Designing an antibody Fv against a Deinococcus RelE/ParE toxin

This site asks a binder to satisfy a mixed surface, where aspartates lie close to hydrophobic side chains and exposed strand backbone. Polar groups buried there need partners to replace the water they lose. The target is a type II toxin-antitoxin system toxin of the RelE/ParE family from Deinococcus, possibly just one domain of it. All structures and binding outcomes here are computed, and none has been measured.

Target: MPTHTIAFDPGAQADLNKLDPTTRTQIDKALVRLASNPNLGKPLKKPLAGLYSLHAARKRYRIVYDIDTASATITVLAIGARQSGKRSDPYATTRRRA

Starting Fv: VH: DVQLQESGPSLVKPSQTLSLTCSVTGDTSAVGRWSWIRKFPGNRLEYMGYVNDGGNTRYNPSLKSRISITRDTSKNQYYLDLNSVTTEDTATYYCANGPFDYWGQGTLVTVSA VL: DIVLTQSPATLSVTPGNSVSLSCRASQSVDFKLHWYQQKSHESPRLLIKYASELASGIPSRFSGSGSGTDFTLSINSVETEDFGMYFCQQILLLPFTFGGGTKLEIK

The predicted pose of the binder on its target:
């Protein structure tokens, strides 16, 4: 089972750069775990079917990503605190960045 | 072995939509994303975007208002639509698989009045 | 976007000699860089993955090195079939941009 490499959408890179140091450390650790086990997150349903979400930073944050098994690559699409119904919610953000 | 082949019109008029198909044959058991790339006169390559297994897309921001990449899994076909073309969209268009180890042969599309 | 700058633009070499081609990234891409060969009227051919890993079916005279922002493709004992264009591509940050290319031609 190959370790996957991590690639980023520009918006997800920006999300990462905004995090406070404590949260950033927790997200970085989650990304390391994800690279070693790409199926660690849960599959999402429509309208985000085919994408995945990993809970991180004491389950307050979501890392939304896709997987390309053929290239062993994970692309991070959004990172953010769960805020159901708000524009800043990471699932809403993922849809806008498509 | 996997074979990729681009098809579509070779000439498109300005303001129209450029529509291309990538047909995948051979050993198609691999599941993954499919990319479109184009090469302009003068040997400049541009990554256009991809569609993944679930139909989710990511596009080059420079094209985002004009591009659509879709797929039909029952036909092993992947589609590129580029709206409102100008002569600056004249290029050879390629499809490629996720690892970029298989590319189609390329199709030249000329945009001219 | 990450800009990849390739140098030289053209490299003339006598077959049998060795060459090195440069790709410089505008920001670190770690090791996430691919190299391609493209001959006239052909599609790109993947040569090197992830800076240094030889792609399947590629002769061992090709090798890649570097990480971060500075990358090198080396060809030991250039053969006549090696002439053509060479491109680098980064695969860290969308869009996965390409360099402007180096033309390898017979001296």

HC and LC denote the binder's heavy and light chains, numbered sequentially along each sequence shown. Each mutant is built on the baseline, the best design so far, and compared with it.

We begin with HC Arg33Pro in CDR-H1. The arginine packs against target Asp68, forms a salt bridge and a backbone hydrogen bond with it, and hydrogen-bonds to target Thr75. The prediction is a large regression, with no reliable bound structure. Proline has neither a charge nor a backbone NH, so it probably cannot replace these polar links.

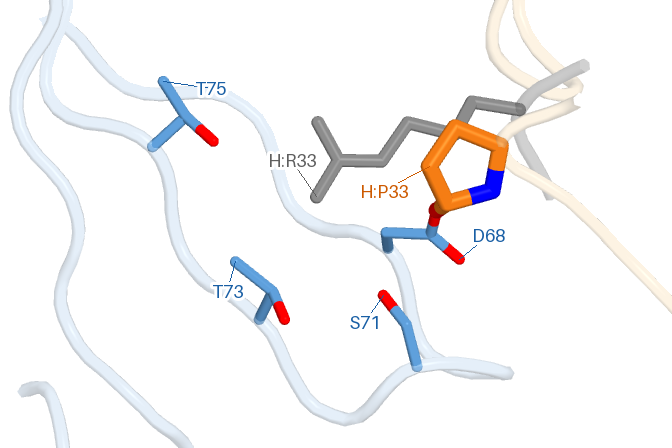
HC Arg33Pro near target Asp68, Ser71, Thr73 and Thr75, with the old side chain gray, the new one orange and target residues blue. The close-ups each come from a single predicted structure, whose polar contacts are dashed; the text goes by what most predictions agree on, which may be fewer bonds.

LC Leu93Tyr changes a CDR-L3 leucine that rests against target Phe8 and the helical Gln13. Computed binding drops sharply, and the complex cannot be modelled with confidence. The longer, rigid tyrosine may not fit where leucine does.

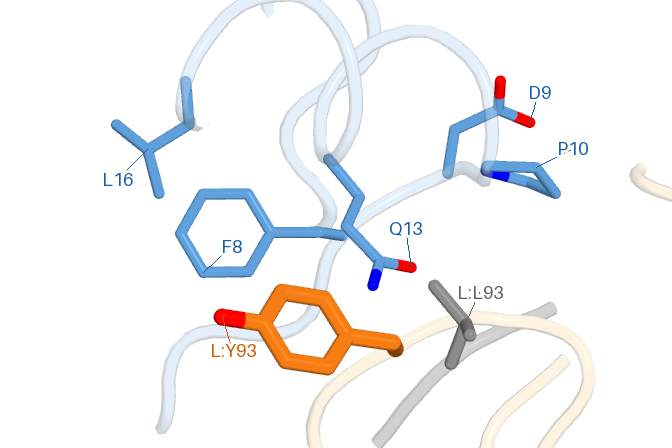
LC Leu93Tyr with target Phe8, Asp9, Pro10, Gln13 and Leu16.

HC Ala30Lys alters a CDR-H1 position with no consistent target contact. Introducing it raises predicted affinity, and this mutant becomes the baseline. The lysine only grazes target Ala70, which hardly explains the gain. A longer-range attraction to the target's aspartates is one possibility.

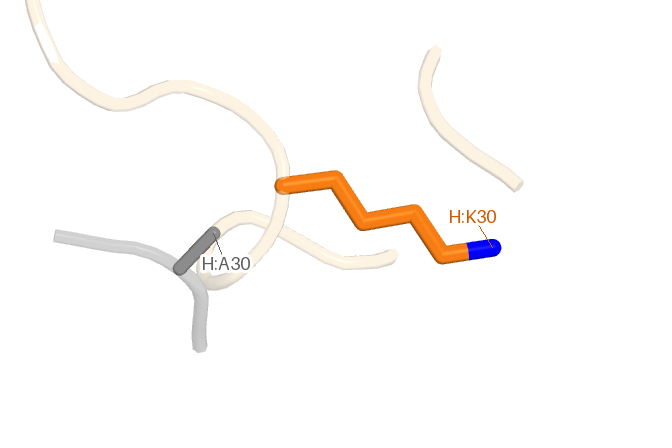
HC Ala30Lys, with no target residue near enough to be drawn.

HC Arg58Ile replaces a CDR-H2 arginine that pairs with target Asp9 and lies against target Leu77. With this swap, recognition is expected to deteriorate badly. Isoleucine keeps the Leu77 contact, and framework HC Lys64 picks up a hydrogen bond to the backbone of target Arg96, but the salt bridge is gone. The charge seems to be what matters.

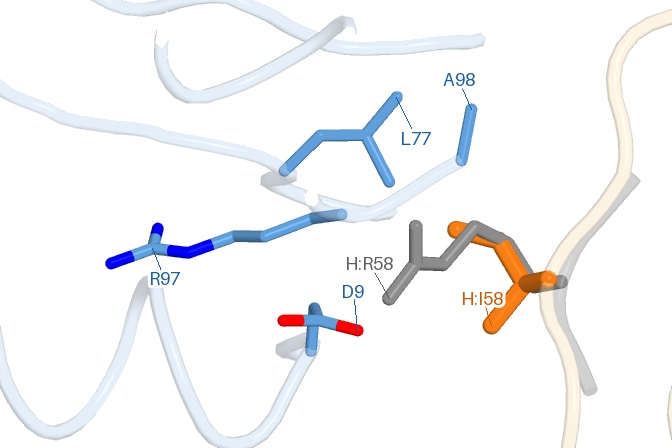
HC Arg58Ile with target Asp9, Leu77, Arg97 and Ala98.

LC Leu93Tyr returns, now alongside HC Lys30, again replacing the leucine that meets target Phe8 and Gln13. It is predicted to fall far below the baseline, with no trustworthy pose. The same result in both backgrounds suggests a local problem of fit.

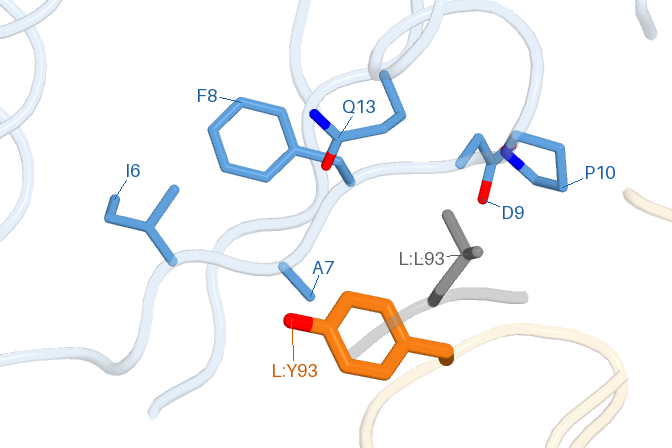
LC Leu93Tyr with target Ile6, Ala7, Phe8, Asp9, Pro10 and Gln13.

Next door, LC Leu92Asn changes a residue that packs on target Phe8 and shares a backbone-to-backbone hydrogen bond with it. Computed binding barely changes, and the baseline stays. Asparagine loses the packing but keeps the bond, so the main chain probably makes the useful contribution here.

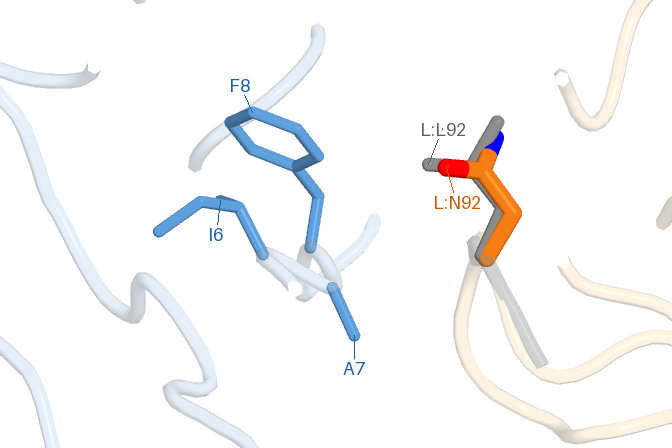
LC Leu92Asn with target Ile6, Ala7 and Phe8.

HC Gly98Asp sits in CDR-H3, where the glycine just brushes target Asp68 and Ser71. The swap greatly lowers predicted affinity and leaves the binding mode uncertain. A carboxylate so near Asp68 would likely be repelled, though the loop may also need glycine's small size or backbone freedom.

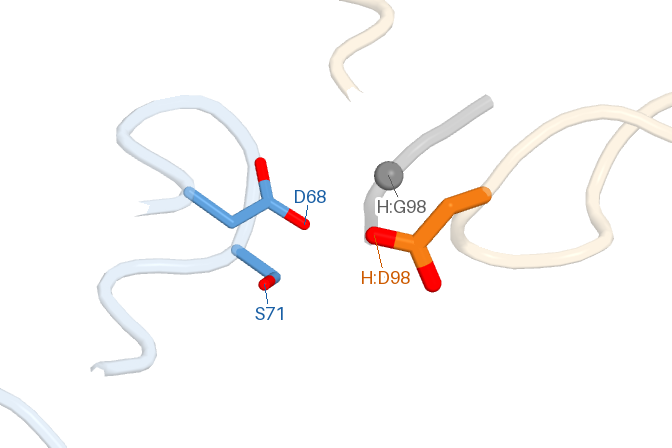
HC Gly98Asp with target Asp68 and Ser71.

HC Arg33Leu revisits the arginine, which in this baseline has its packing and backbone hydrogen bond with target Asp68 and its hydrogen bond to target Thr75. Recognition is expected to suffer greatly. Leucine preserves both Asp68 contacts but loses Thr75, and HC Tyr50 loses its hydrogen bond to target Asp66. Backbone bonding and bulk appear insufficient without a positive, hydrogen-bonding tip among these aspartates.

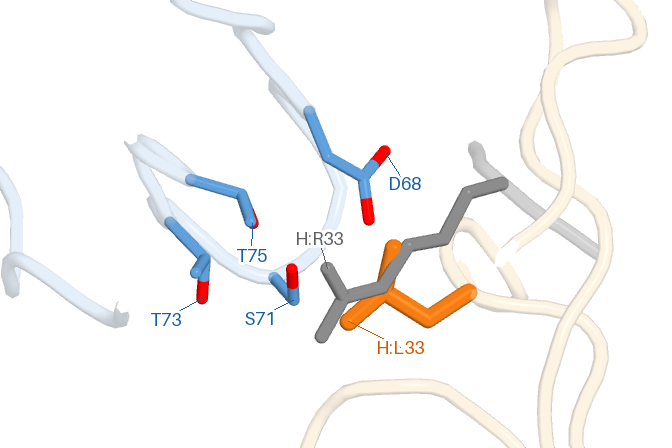
HC Arg33Leu with target Asp68, Ser71, Thr73 and Thr75.

LC Leu94Lys changes a CDR-L3 residue that bonds backbone to backbone with target Phe8 and leans on target Asp9. The model gives a steep regression and no dependable complex. A nearby aspartate does not guarantee a salt bridge: the lysine might be partly buried, or compete with HC Arg58, which already pairs with Asp9.

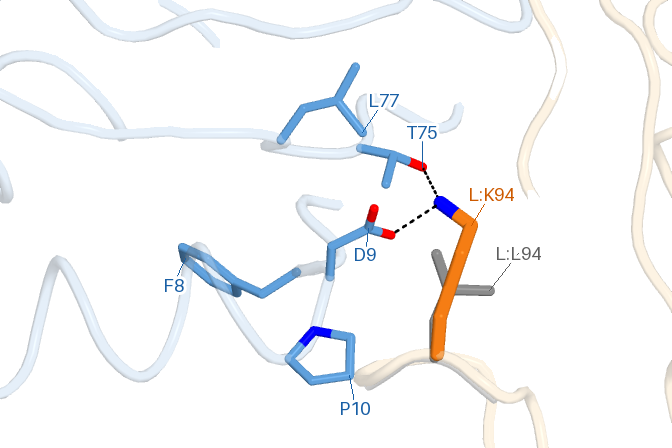
LC Leu94Lys with target Phe8, Asp9, Pro10, Thr75 and Leu77.

LC Leu94Ile replaces the same leucine, with its contacts to target Phe8 and Asp9. Computed binding is about level, so leucine stays. The backbone bond survives, while the packing moves to target Pro10. Taken with the lysine, this suggests a place for a medium-sized hydrophobic side chain, with some latitude in branching.

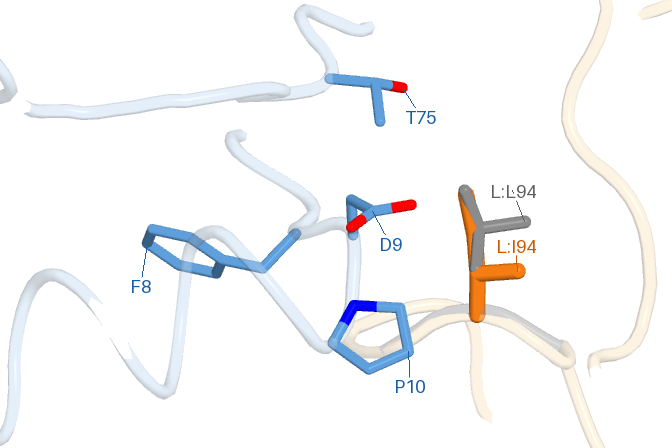
LC Leu94Ile with target Phe8, Asp9, Pro10 and Thr75.

HC Pro99Gly removes a CDR-H3 ring that packs against target Ala70 and Ser71 in a helical stretch. The swap increases predicted affinity and joins HC Lys30 in the baseline. Glycine makes only glancing contact with target Asp68 and Ser71, but HC Arg33 gains a salt bridge to target Asp66, and HC Tyr50 now packs against that aspartate. A smaller, more flexible residue may let its neighbours settle into better positions.

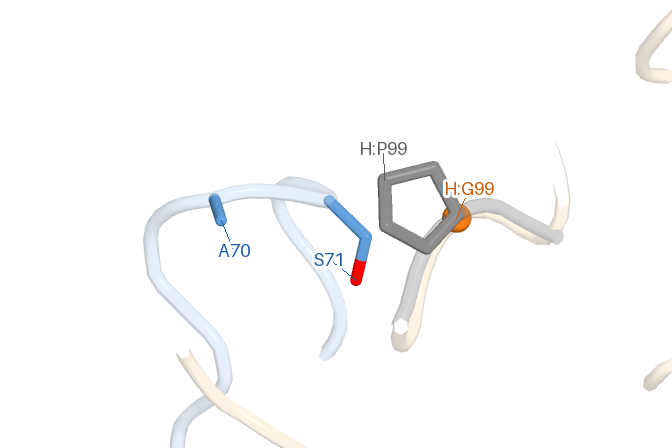
HC Pro99Gly with target Ala70 and Ser71.

HC Asn56Phe replaces a CDR-H2 asparagine that hydrogen-bonds to the backbone of target Ala49 and touches target Leu51, both in a loop. Recognition is expected to worsen severely. The ring reaches target Leu48, Gly50, Leu51 and Ala98, and HC Asn52 gains a hydrogen bond to the Gly50 backbone, but the Fv shifts. The Ala49 bond goes, as do the backbone hydrogen bonds from HC Arg33 to target Asp68 and from LC Lys32 to target Ile6, and the packing of HC Tyr50 on target Asp66. The extra bulk seems to win local contact by unseating the wider interface.

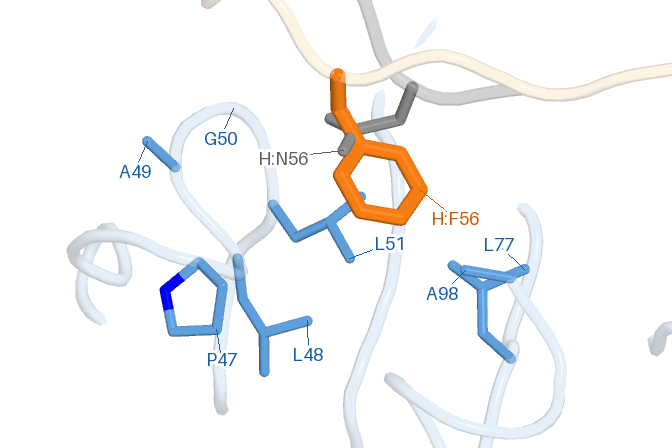
HC Asn56Phe with target Pro47, Leu48, Ala49, Gly50, Leu51, Leu77 and Ala98.

LC Leu92Tyr returns to the leucine that packs and backbone-bonds with target Phe8. The prediction is essentially level with the baseline, which is retained. Tyrosine keeps both contacts. Since leucine, asparagine and tyrosine perform alike, the side chain here appears to matter little.

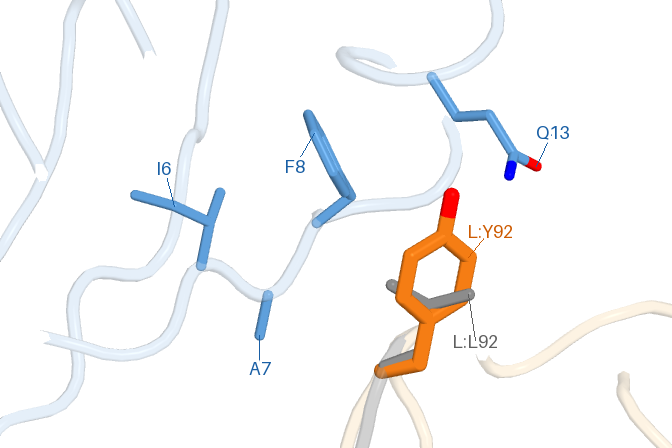
LC Leu92Tyr with target Ile6, Ala7, Phe8 and Gln13.

HC Tyr50Pro changes a CDR-H2 tyrosine that hydrogen-bonds to and packs against target Asp66. Computed binding hardly moves, and the swap is not carried forward. Proline makes no lasting target contact, while HC Arg58 gains a hydrogen bond to the backbone of target Thr94 and packing on target Ala98. Either these compensate or the tyrosine contributes less than its contacts suggest.

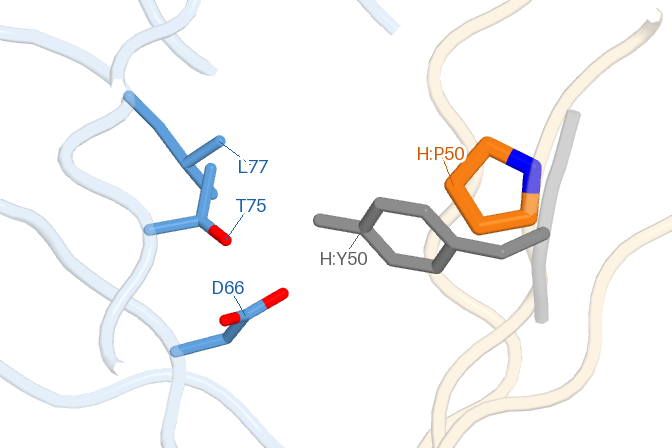
HC Tyr50Pro with target Asp66, Thr75 and Leu77.

HC Arg33Pro comes up again, with the arginine now salt-bridged to target Asp66 as well as contacting target Asp68 and Thr75. It cuts predicted affinity drastically, and no convincing pose emerges. As with leucine, losing the guanidinium group is the likely common cause.

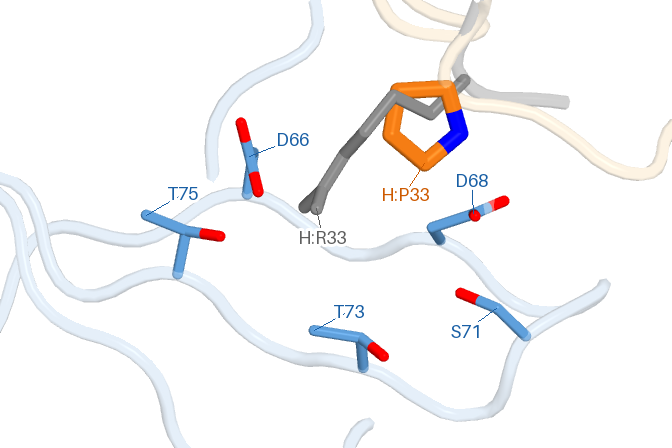
HC Arg33Pro laid onto the baseline's pose, with target Asp66, Asp68, Ser71, Thr73 and Thr75.

The best design overall is HC Ala30Lys/Pro99Gly, with the LC unchanged. It is predicted to bind far better than the starting Fv, through a confidently modelled interface.

Final Fv: VH: DVQLQESGPSLVKPSQTLSLTCSVTGDTSKVGRWSWIRKFPGNRLEYMGYVNDGGNTRYNPSLKSRISITRDTSKNQYYLDLNSVTTEDTATYYCANGGFDYWGQGTLVTVSA VL: DIVLTQSPATLSVTPGNSVSLSCRASQSVDFKLHWYQQKSHESPRLLIKYASELASGIPSRFSGSGSGTDFTLSINSVETEDFGMYFCQQILLLPFTFGGGTKLEIK

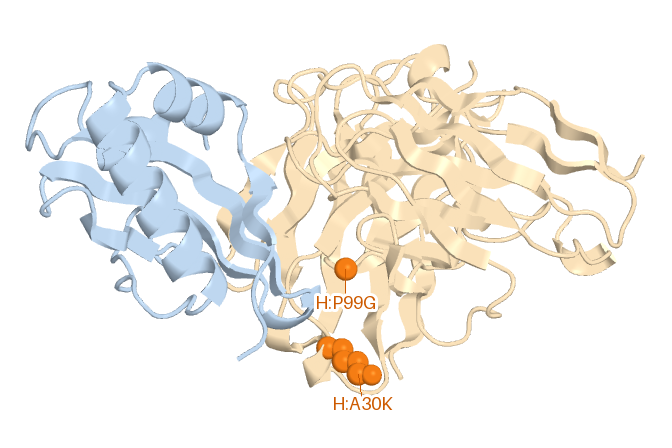
The final complex, with the target pale blue, the binder pale orange and the side chains that differ from the start as orange spheres.

For this target, the predictions favor arginine at HC 33, facing target Asp66, Asp68 and Thr75, and arginine at HC 58, paired with target Asp9. They favor CDR-L3 backbone bonds to target Phe8, with leucine at LC 93 and leucine or isoleucine at LC 94, while LC 92 and HC 50 tolerate the changes tried. Small, polar HC Asn56 suits the target loop at Ala49, and lysine at HC 30 and glycine at HC 98 and 99 are preferred despite little direct contact. They argue against replacing either arginine with a nonpolar residue, placing an acid at HC 98 beside target Asp68, putting lysine at LC 94, or adding aromatic bulk at LC 93 or HC 56.